The starting design is a 66-residue minibinder that lays two helices across the strands of its target, a DUF503 domain-containing protein from a Candidatus Rokubacteria bacterium.

Target sequence: MRCSPGSSAASASTASAGSSPETSSRSTRARKWRALSRASTPEGAVSAARVALGLIELHLPDVGSLKGKRHVLKGLKEKVRARFQVAVAEVDHQDVWQRATLAVAYVSADARHANTVVSKAMDFIEDNVEGQVLETFVEIL

Starting binder sequence: SSLERFRRILKILEKMLPSFTYEQLEEFARAVEDYRRVNAAQLSDREKRMLDNQARKFREAARALQ

The predicted pose of the binder on its target:
Amino acid sequence: MRCSPGSSAASASTASAGSSPETSSRSTRARKWRALSRASTPEGAVSAARVALGLIELHLPDVGSLKGKRHVLKGLKEKVRARFQVAVAEVDHQDVWQRATLAVAYVSADARHANTVVSKAMDFIEDNVEGQVLETFVEIL
Amino acid sequence: SSLERFRRILKILEKMLPSFTYEQLEEFARAVEDYRRVNAAQLSDREKRMLDNQARKFREAARALQ
Repeated sequence: MRCSPGSSAASASTASAGSSPETSSRSTRARKWRALSRASTPEGAVSAARVALGLIELHLPDVGSLKGKRHVLKGLKEKVRARFQVAVAEVDHQDVWQRATLAVAYVSADARHANTVVSKAMDFIEDNVEGQVLETFVEIL
Repeated sequence: SSLERFRRILKILEKMLPSFTYEQLEEFARAVEDYRRVNAAQLSDREKRMLDNQARKFREAARALQ
């Protein structure tokens, strides 16, 4: 696909039609940024689905039983799934009352978007858990 | 190393299998298949087999939900 991306023609290699040169001159930095990243599609032949995987380790100081932990995490996971449309599961420390490691996963053709969704889901967990985040980690596959 | 990272990610996704919906299982299977196809020239035979096995597990889990 070598049609101009949604930006207008300019110079010898024409920028796509999008904005006139005069309108873009005020945004020299924004224009340089826009010229370096095309349409948020990753470079290469990647219309392929990408996976963002986030890990978030929690300390749950007020939990007093495994049943209590399951109840707290079930509610949190349900809210996260509903709000962000991500997969979420407890993946470590299942036998420890006051710790949990949650994994959050999301698929998108846009790796930046997938990273953003997972990161926002993890921020939501931090804001809504009765406890503390000990560590976070995000990977893109 | 990238092989260690790769194995770690796949292990975590496998632990998440019971938590995926049918649509998520199909999406993740497709993502693994796409990664394998796009990166085939850079993958060892072992890495290809691991990806094929993972995609198969996702698709088998999806069928179990039907």

Every complex described here is a computed model, and every binding outcome is a prediction drawn from those models rather than a measurement.

On the binder's first helix, Met16 settles among target residues Ala87 to Ala89 and Ala103 to Ala105, while Ile9 and Ile12 meet target Leu53 and Arg5 forms a salt bridge with target Glu139. On the second helix, Phe28 covers target Val51, Ala105, Tyr106 and Val107. Binder Phe20, in the connecting loop, shares target Ala87 with binder Gln24, and binder Phe6 and Tyr35 both rest against target Leu141. Each step makes one change to the working design, the best binder so far, and is judged against it.

Computed for S19A, binding to the target is essentially unaltered. Binder Ser19, in the first helix, only grazes target Val88 and Ala89, and alanine does the same. The pose shifts and binder Arg5 loses its packing against target Glu139, with no evident net cost. Serine stays.

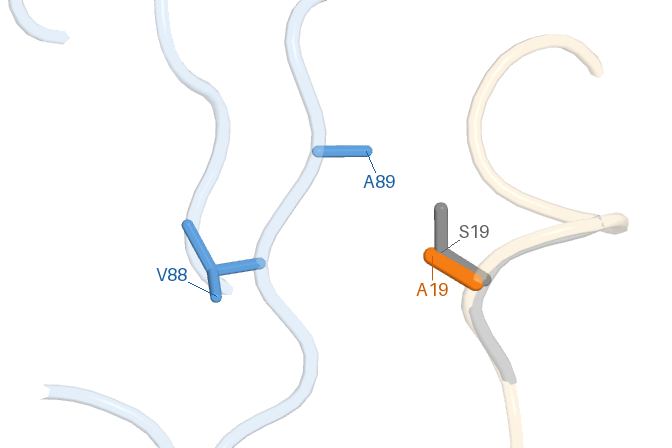
S19A beside target Val88 and Ala89, with the old binder laid onto the new pose; the old side chain is gray, the new one orange and target residues blue. Each close-up shows one of several predicted models, with close polar atoms joined by dashes; the text follows the consensus of the predictions, so the two can differ.

Consider F28L. Relative to the working design, predicted affinity is lowered. Leucine at this second-helix position keeps target Val51 and Val107 but gives up Ala105 and Tyr106, while target Leu141 exchanges its contact with binder Tyr35 for one with binder Ile9. A flat ring probably spans this patch better than a branched side chain, and Phe28 is retained.

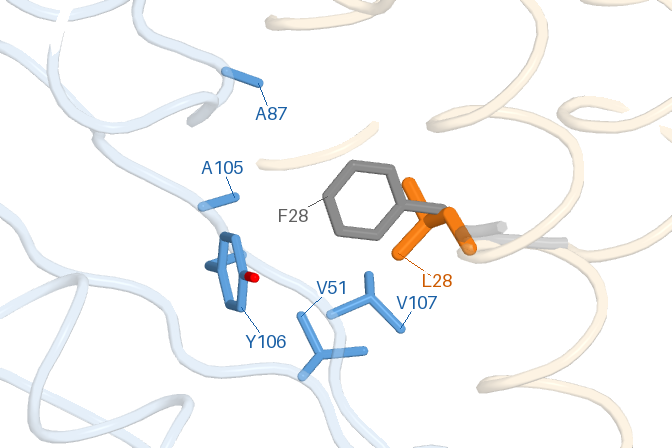
F28L with target Val51, Ala87, Ala105, Tyr106 and Val107.

Following Q24F, the modelled complex shows severely impaired binding. Binder Gln24, early in the second helix, lies against target Ala87, but the phenylalanine variant cannot be placed on the target with confidence, so its contacts are unknown. One possibility is that a rigid ring does not fit where the slimmer, polar glutamine does. The change is dropped.

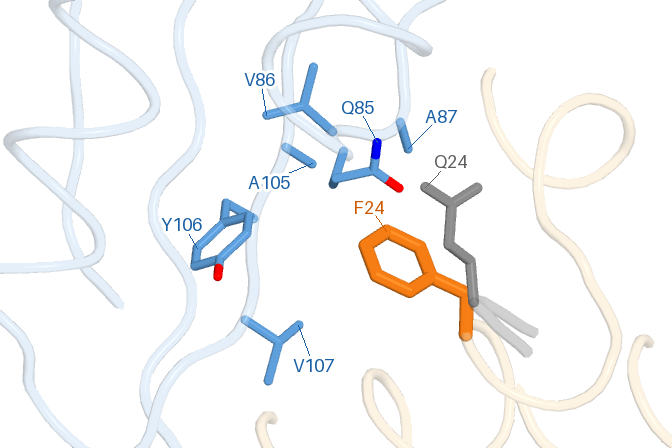
Q24F with target Gln85 to Ala87 and Ala105 to Val107.

What F6Y produces is weaker predicted binding. Tyrosine in the first helix still meets target Leu141, as phenylalanine does, but the pose moves. Binder Phe28 loses target Tyr106, and binder Tyr35 loses target Leu141 as binder Ile9 gains it. The added hydroxyl may be awkward to accommodate beside a nonpolar partner, and the variant is set aside.

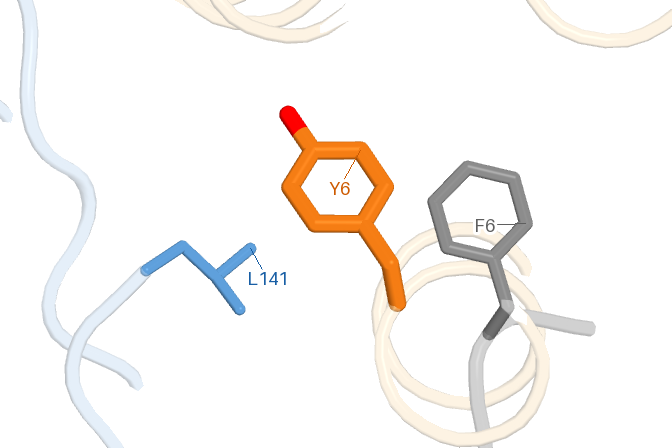
F6Y beside target Leu141, with the old binder laid onto the new pose.

With F20M set against the working design, the predicted advantage goes to the variant. Methionine keeps the loop's contact with target Ala87, and binder Ala31 now reaches target Val107. A flexible side chain that remains nonpolar may let the second helix seat more comfortably. F20M is carried forward.

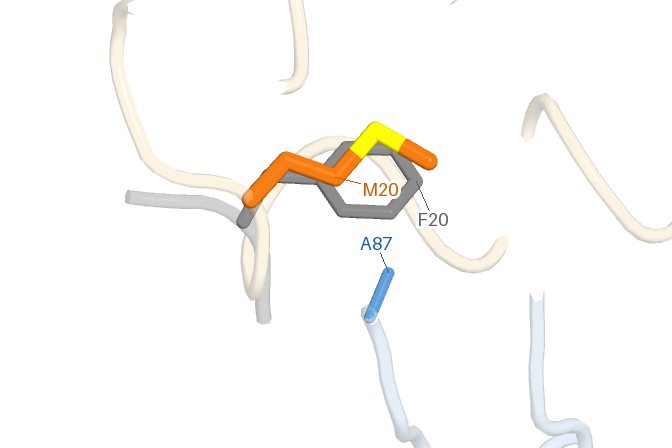
F20M beside target Ala87.

For the L3E variant, the interface is predicted to bind better. Neither leucine nor glutamate at this position holds a lasting contact with the target, so contacts do not explain the gain. Glutamate generally suits solvent exposure and the first turn of a helix, which suggests a benefit within the binder itself. The working design becomes L3E/F20M.

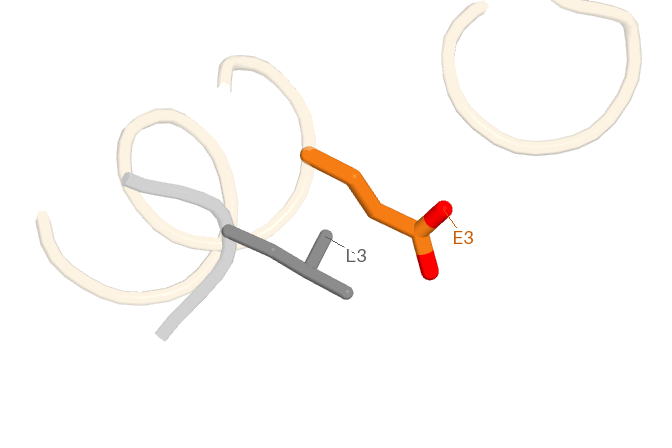
L3E, with no target residue near enough to be drawn.

Computed for S19A on this new background, binding is about the same. Binder Ser19 now forms a hydrogen bond to the backbone of target Val88, which alanine trades for packing against target Ala89. The two small interactions may be of similar worth, and serine is kept.

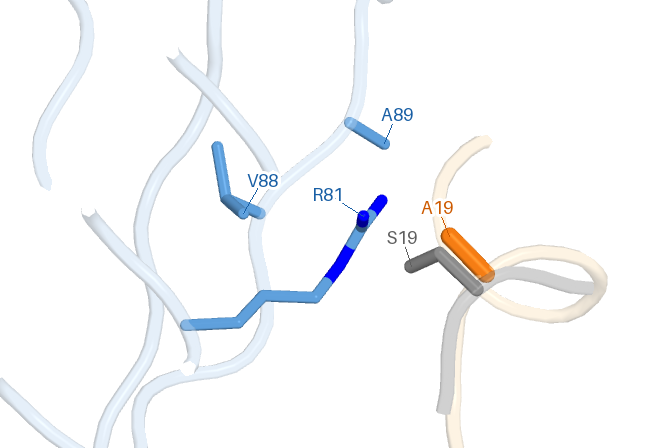
S19A with target Arg81, Val88 and Ala89.

Consider F6L, for which predicted affinity is raised over that of the working design. Leucine only brushes target Leu141, where phenylalanine rests firmly, and binder Ile9 gains a contact with that residue. Ile9 makes the same gain in the weaker F6Y variant, so that contact alone is an unlikely explanation. Less bulk at position 6 may let the surrounding side chains fit together better. The working design is now L3E/F6L/F20M.

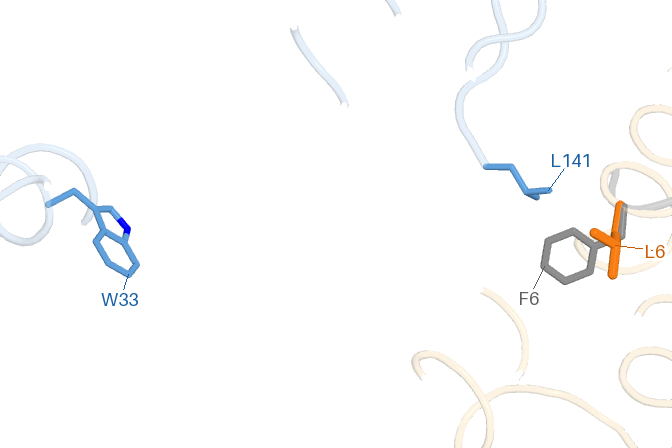
F6L with target Trp33 and Leu141.

Following S19D, the complex shows much the same predicted binding. Aspartate gives up the serine's hydrogen bond to the backbone of target Val88, forms a salt bridge with target Arg81 and touches target Ala89. A surface ion pair often does little more than repay the cost of displacing water from its charges, which may be the case here. The change is not adopted.

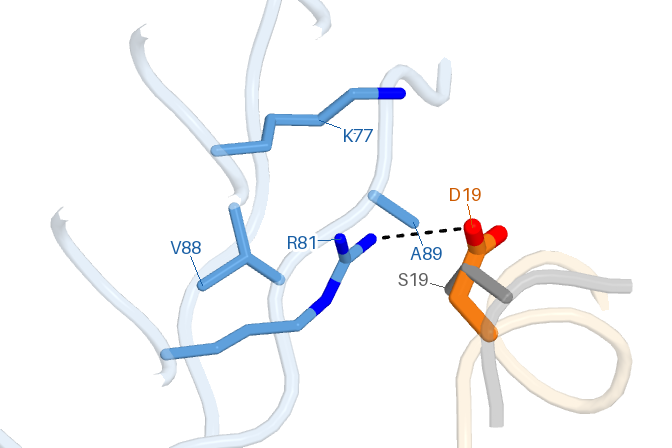
S19D with target Lys77, Arg81, Val88 and Ala89.

What F28H produces in the model is essentially unaltered binding. Histidine holds target Val51, Ala105 and Val107 while losing Ala87 and Tyr106, and binder Arg5 gains packing against target Glu139. Unlike leucine, it preserves both a flat ring and the contact with target Ala105. This supports a role for shape, although the two changes are made on different backgrounds. Phe28 remains.

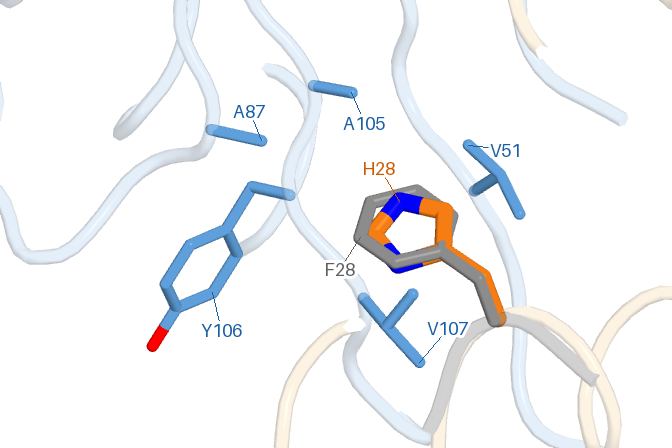
F28H with target Val51, Ala87, Ala105, Tyr106 and Val107.

Between E23D and the working design, predicted binding is a tie. Binder position 23, in the second helix, has no persistent target contact with either residue. Shortening the side chain while keeping its charge seems to matter little, and glutamate stays.

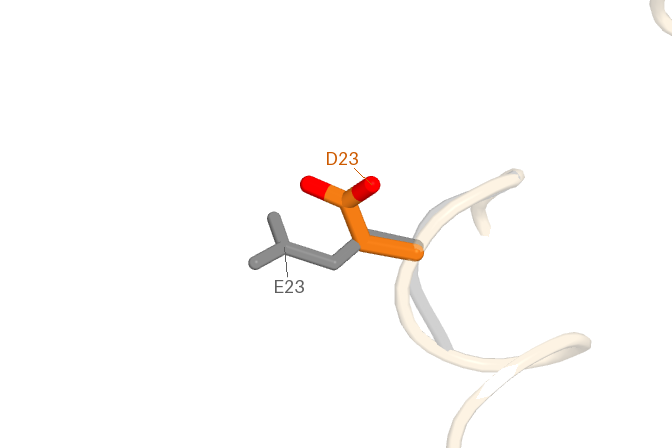
E23D, with no target residue close enough to appear.

For the M20R variant, the interface is predicted to bind far worse. Arginine still touches target Ala87 from the loop, but binder Phe28 loses target Ala87 and Tyr106, while binder Ala31 picks up target Val51. A long, charged side chain probably suits this nonpolar spot poorly and unsettles the neighbouring packing. Since F28H loses the same two contacts without evident cost, the charge is the likelier problem. Met20 is retained.

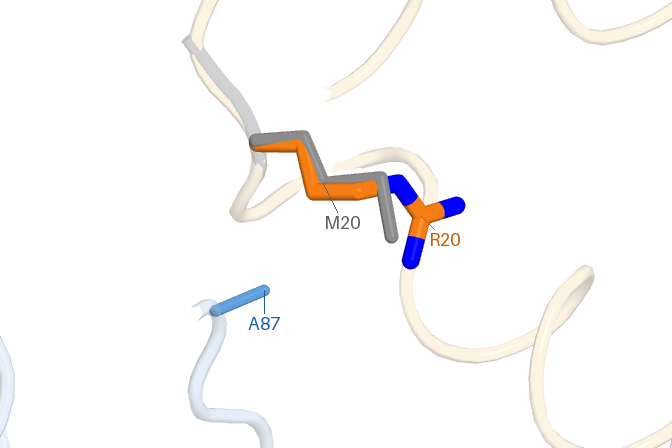
M20R beside target Ala87.

Computed for S19A, now on the L3E/F6L/F20M background, binding is effectively unchanged. The hydrogen bond to the backbone of target Val88 disappears, and alanine makes only glancing contact with target Arg81, Val88 and Ala89. With so little replacing it, that bond appears to contribute little. The working design keeps Ser19.

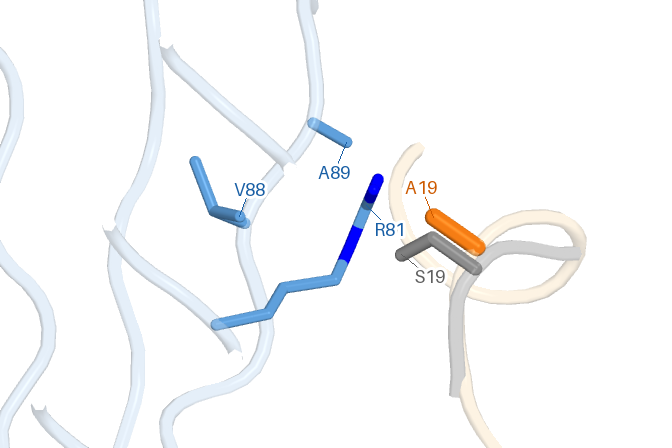
S19A near target Arg81, Val88 and Ala89.

Consider D34W, whose expected affinity is neither clearly raised nor lowered. Binder Asp34, in the second helix, lies against target Ala48 and hydrogen-bonds to the backbone of target Ala49. Tryptophan loses the bond but spreads over target Pro42, Val46, Ala48, Ala49 and Arg50. The wider coverage may merely offset the lost polar interaction, and aspartate stays.

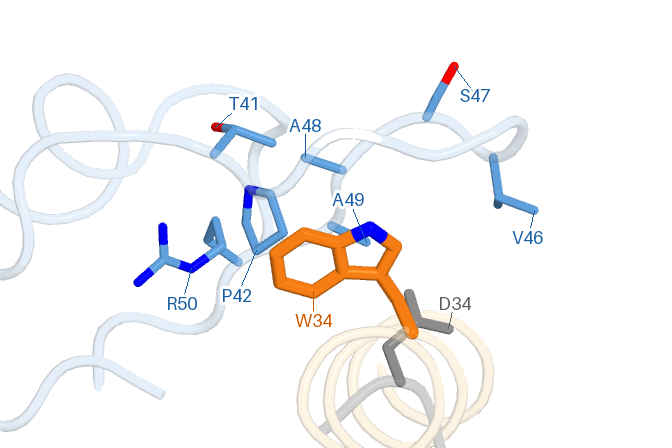
D34W with target Thr41, Pro42 and Val46 to Arg50.

Following I12V, the modelled complex binds about as before. Although the pose shifts, valine in the first helix reaches target Leu53 and Leu55 just as isoleucine does. The extra carbon of isoleucine seems dispensable, but removing it brings no advantage, so Ile12 is kept.

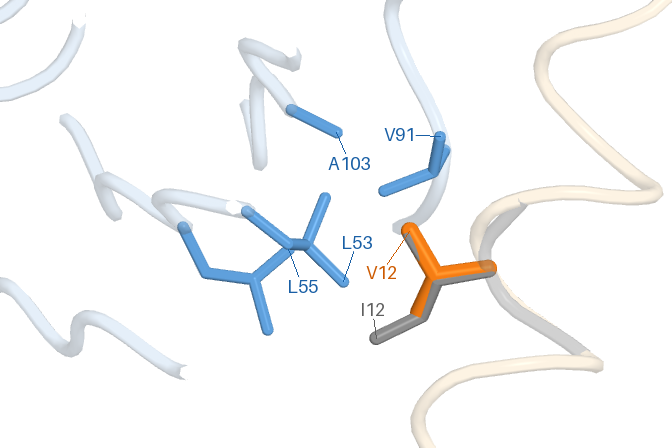
I12V with target Leu53, Leu55, Val91 and Ala103, the old binder laid onto the new pose.

What K15L produces is no appreciable difference in predicted binding. Binder Lys15, in the first helix, both leans on target Val91 and hydrogen-bonds to its backbone. Leucine keeps only the nonpolar contact, while binder Arg5 adds packing against target Glu139. The hydrocarbon part of lysine may supply much of what this position offers. Lysine remains.

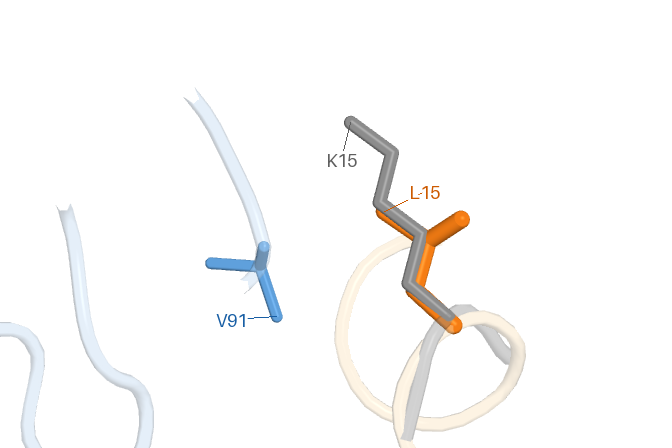
K15L beside target Val91.

Set against the working design, R5K comes out level in predicted binding. Lysine near the start of the first helix preserves the salt bridge with target Glu139 but lacks arginine's hydrogen bond to the backbone of target Ile140. Either positive residue appears adequate, and Arg5 stays.

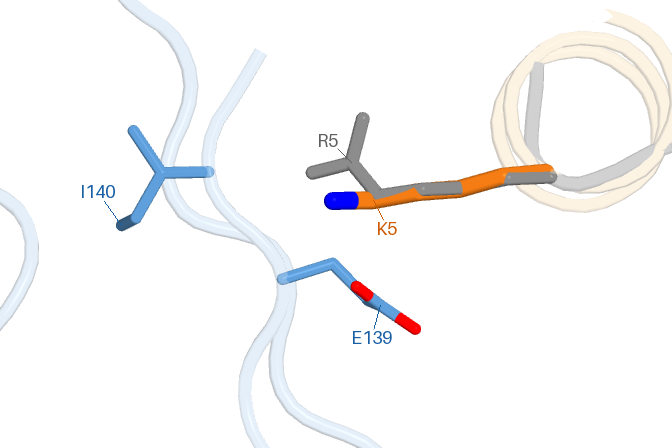
R5K with target Glu139 and Ile140.

For the I12T variant, the interface is expected to bind about equally well. Threonine keeps target Leu53 and exchanges target Leu55 for Val91. Isoleucine, valine and threonine all branch at the beta carbon, and that shared shape may be enough here even with a hydroxyl present. The change is not taken up.

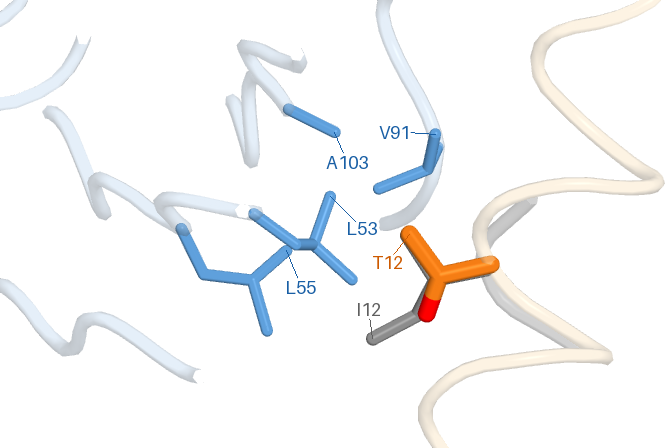
I12T with target Leu53, Leu55, Val91 and Ala103.

The best design of the series is L3E/F6L/F20M. It ranks far above the starting design in predicted binding, and its interface is modelled with confidence.

Final binder sequence: SSEERLRRILKILEKMLPSMTYEQLEEFARAVEDYRRVNAAQLSDREKRMLDNQARKFREAARALQ

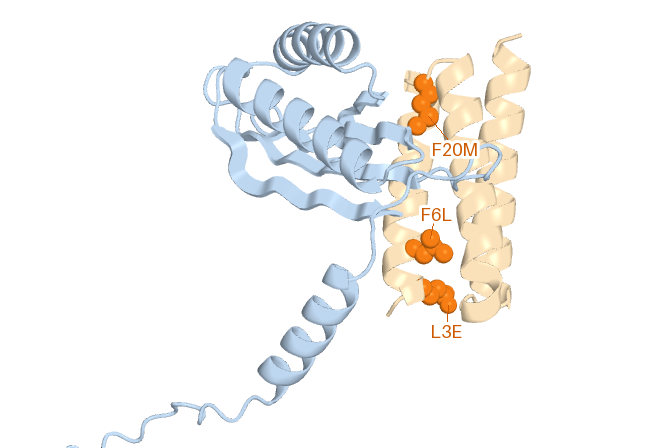
The whole final complex, with the target pale blue, the binder pale orange and the side chains changed by L3E/F6L/F20M as orange spheres.

The predictions favor a binder that covers this target's strands with nonpolar side chains of well-matched size. Binder Met16 and Phe28 make the broadest contacts, around target Ala87 and Ala105. Met16 is never varied, so its importance is inferred from the structure, whereas position 28 does better with a flat ring than with leucine. Beside them, loop position 20 favors flexible, uncharged methionine. Near target Leu141, which binder Ile9 and Tyr35 cover, position 6 favors leucine over either aromatic residue tried. Away from the interface, position 3 favors glutamate over leucine.

The remaining positions tested are mostly more permissive. Binder position 5 pairs with target Glu139 through arginine or lysine, position 12 accepts any of the beta-branched residues, and the hydrogen bonds from positions 15, 19 and 34 to the target backbone can each be given up at little predicted cost. An added salt bridge at 19 or a larger surface at 34 brings no clear gain. The predictions argue against tyrosine at 6 and leucine at 28, and most strongly against arginine at 20 or phenylalanine in place of Gln24, two binder positions that face target Ala87.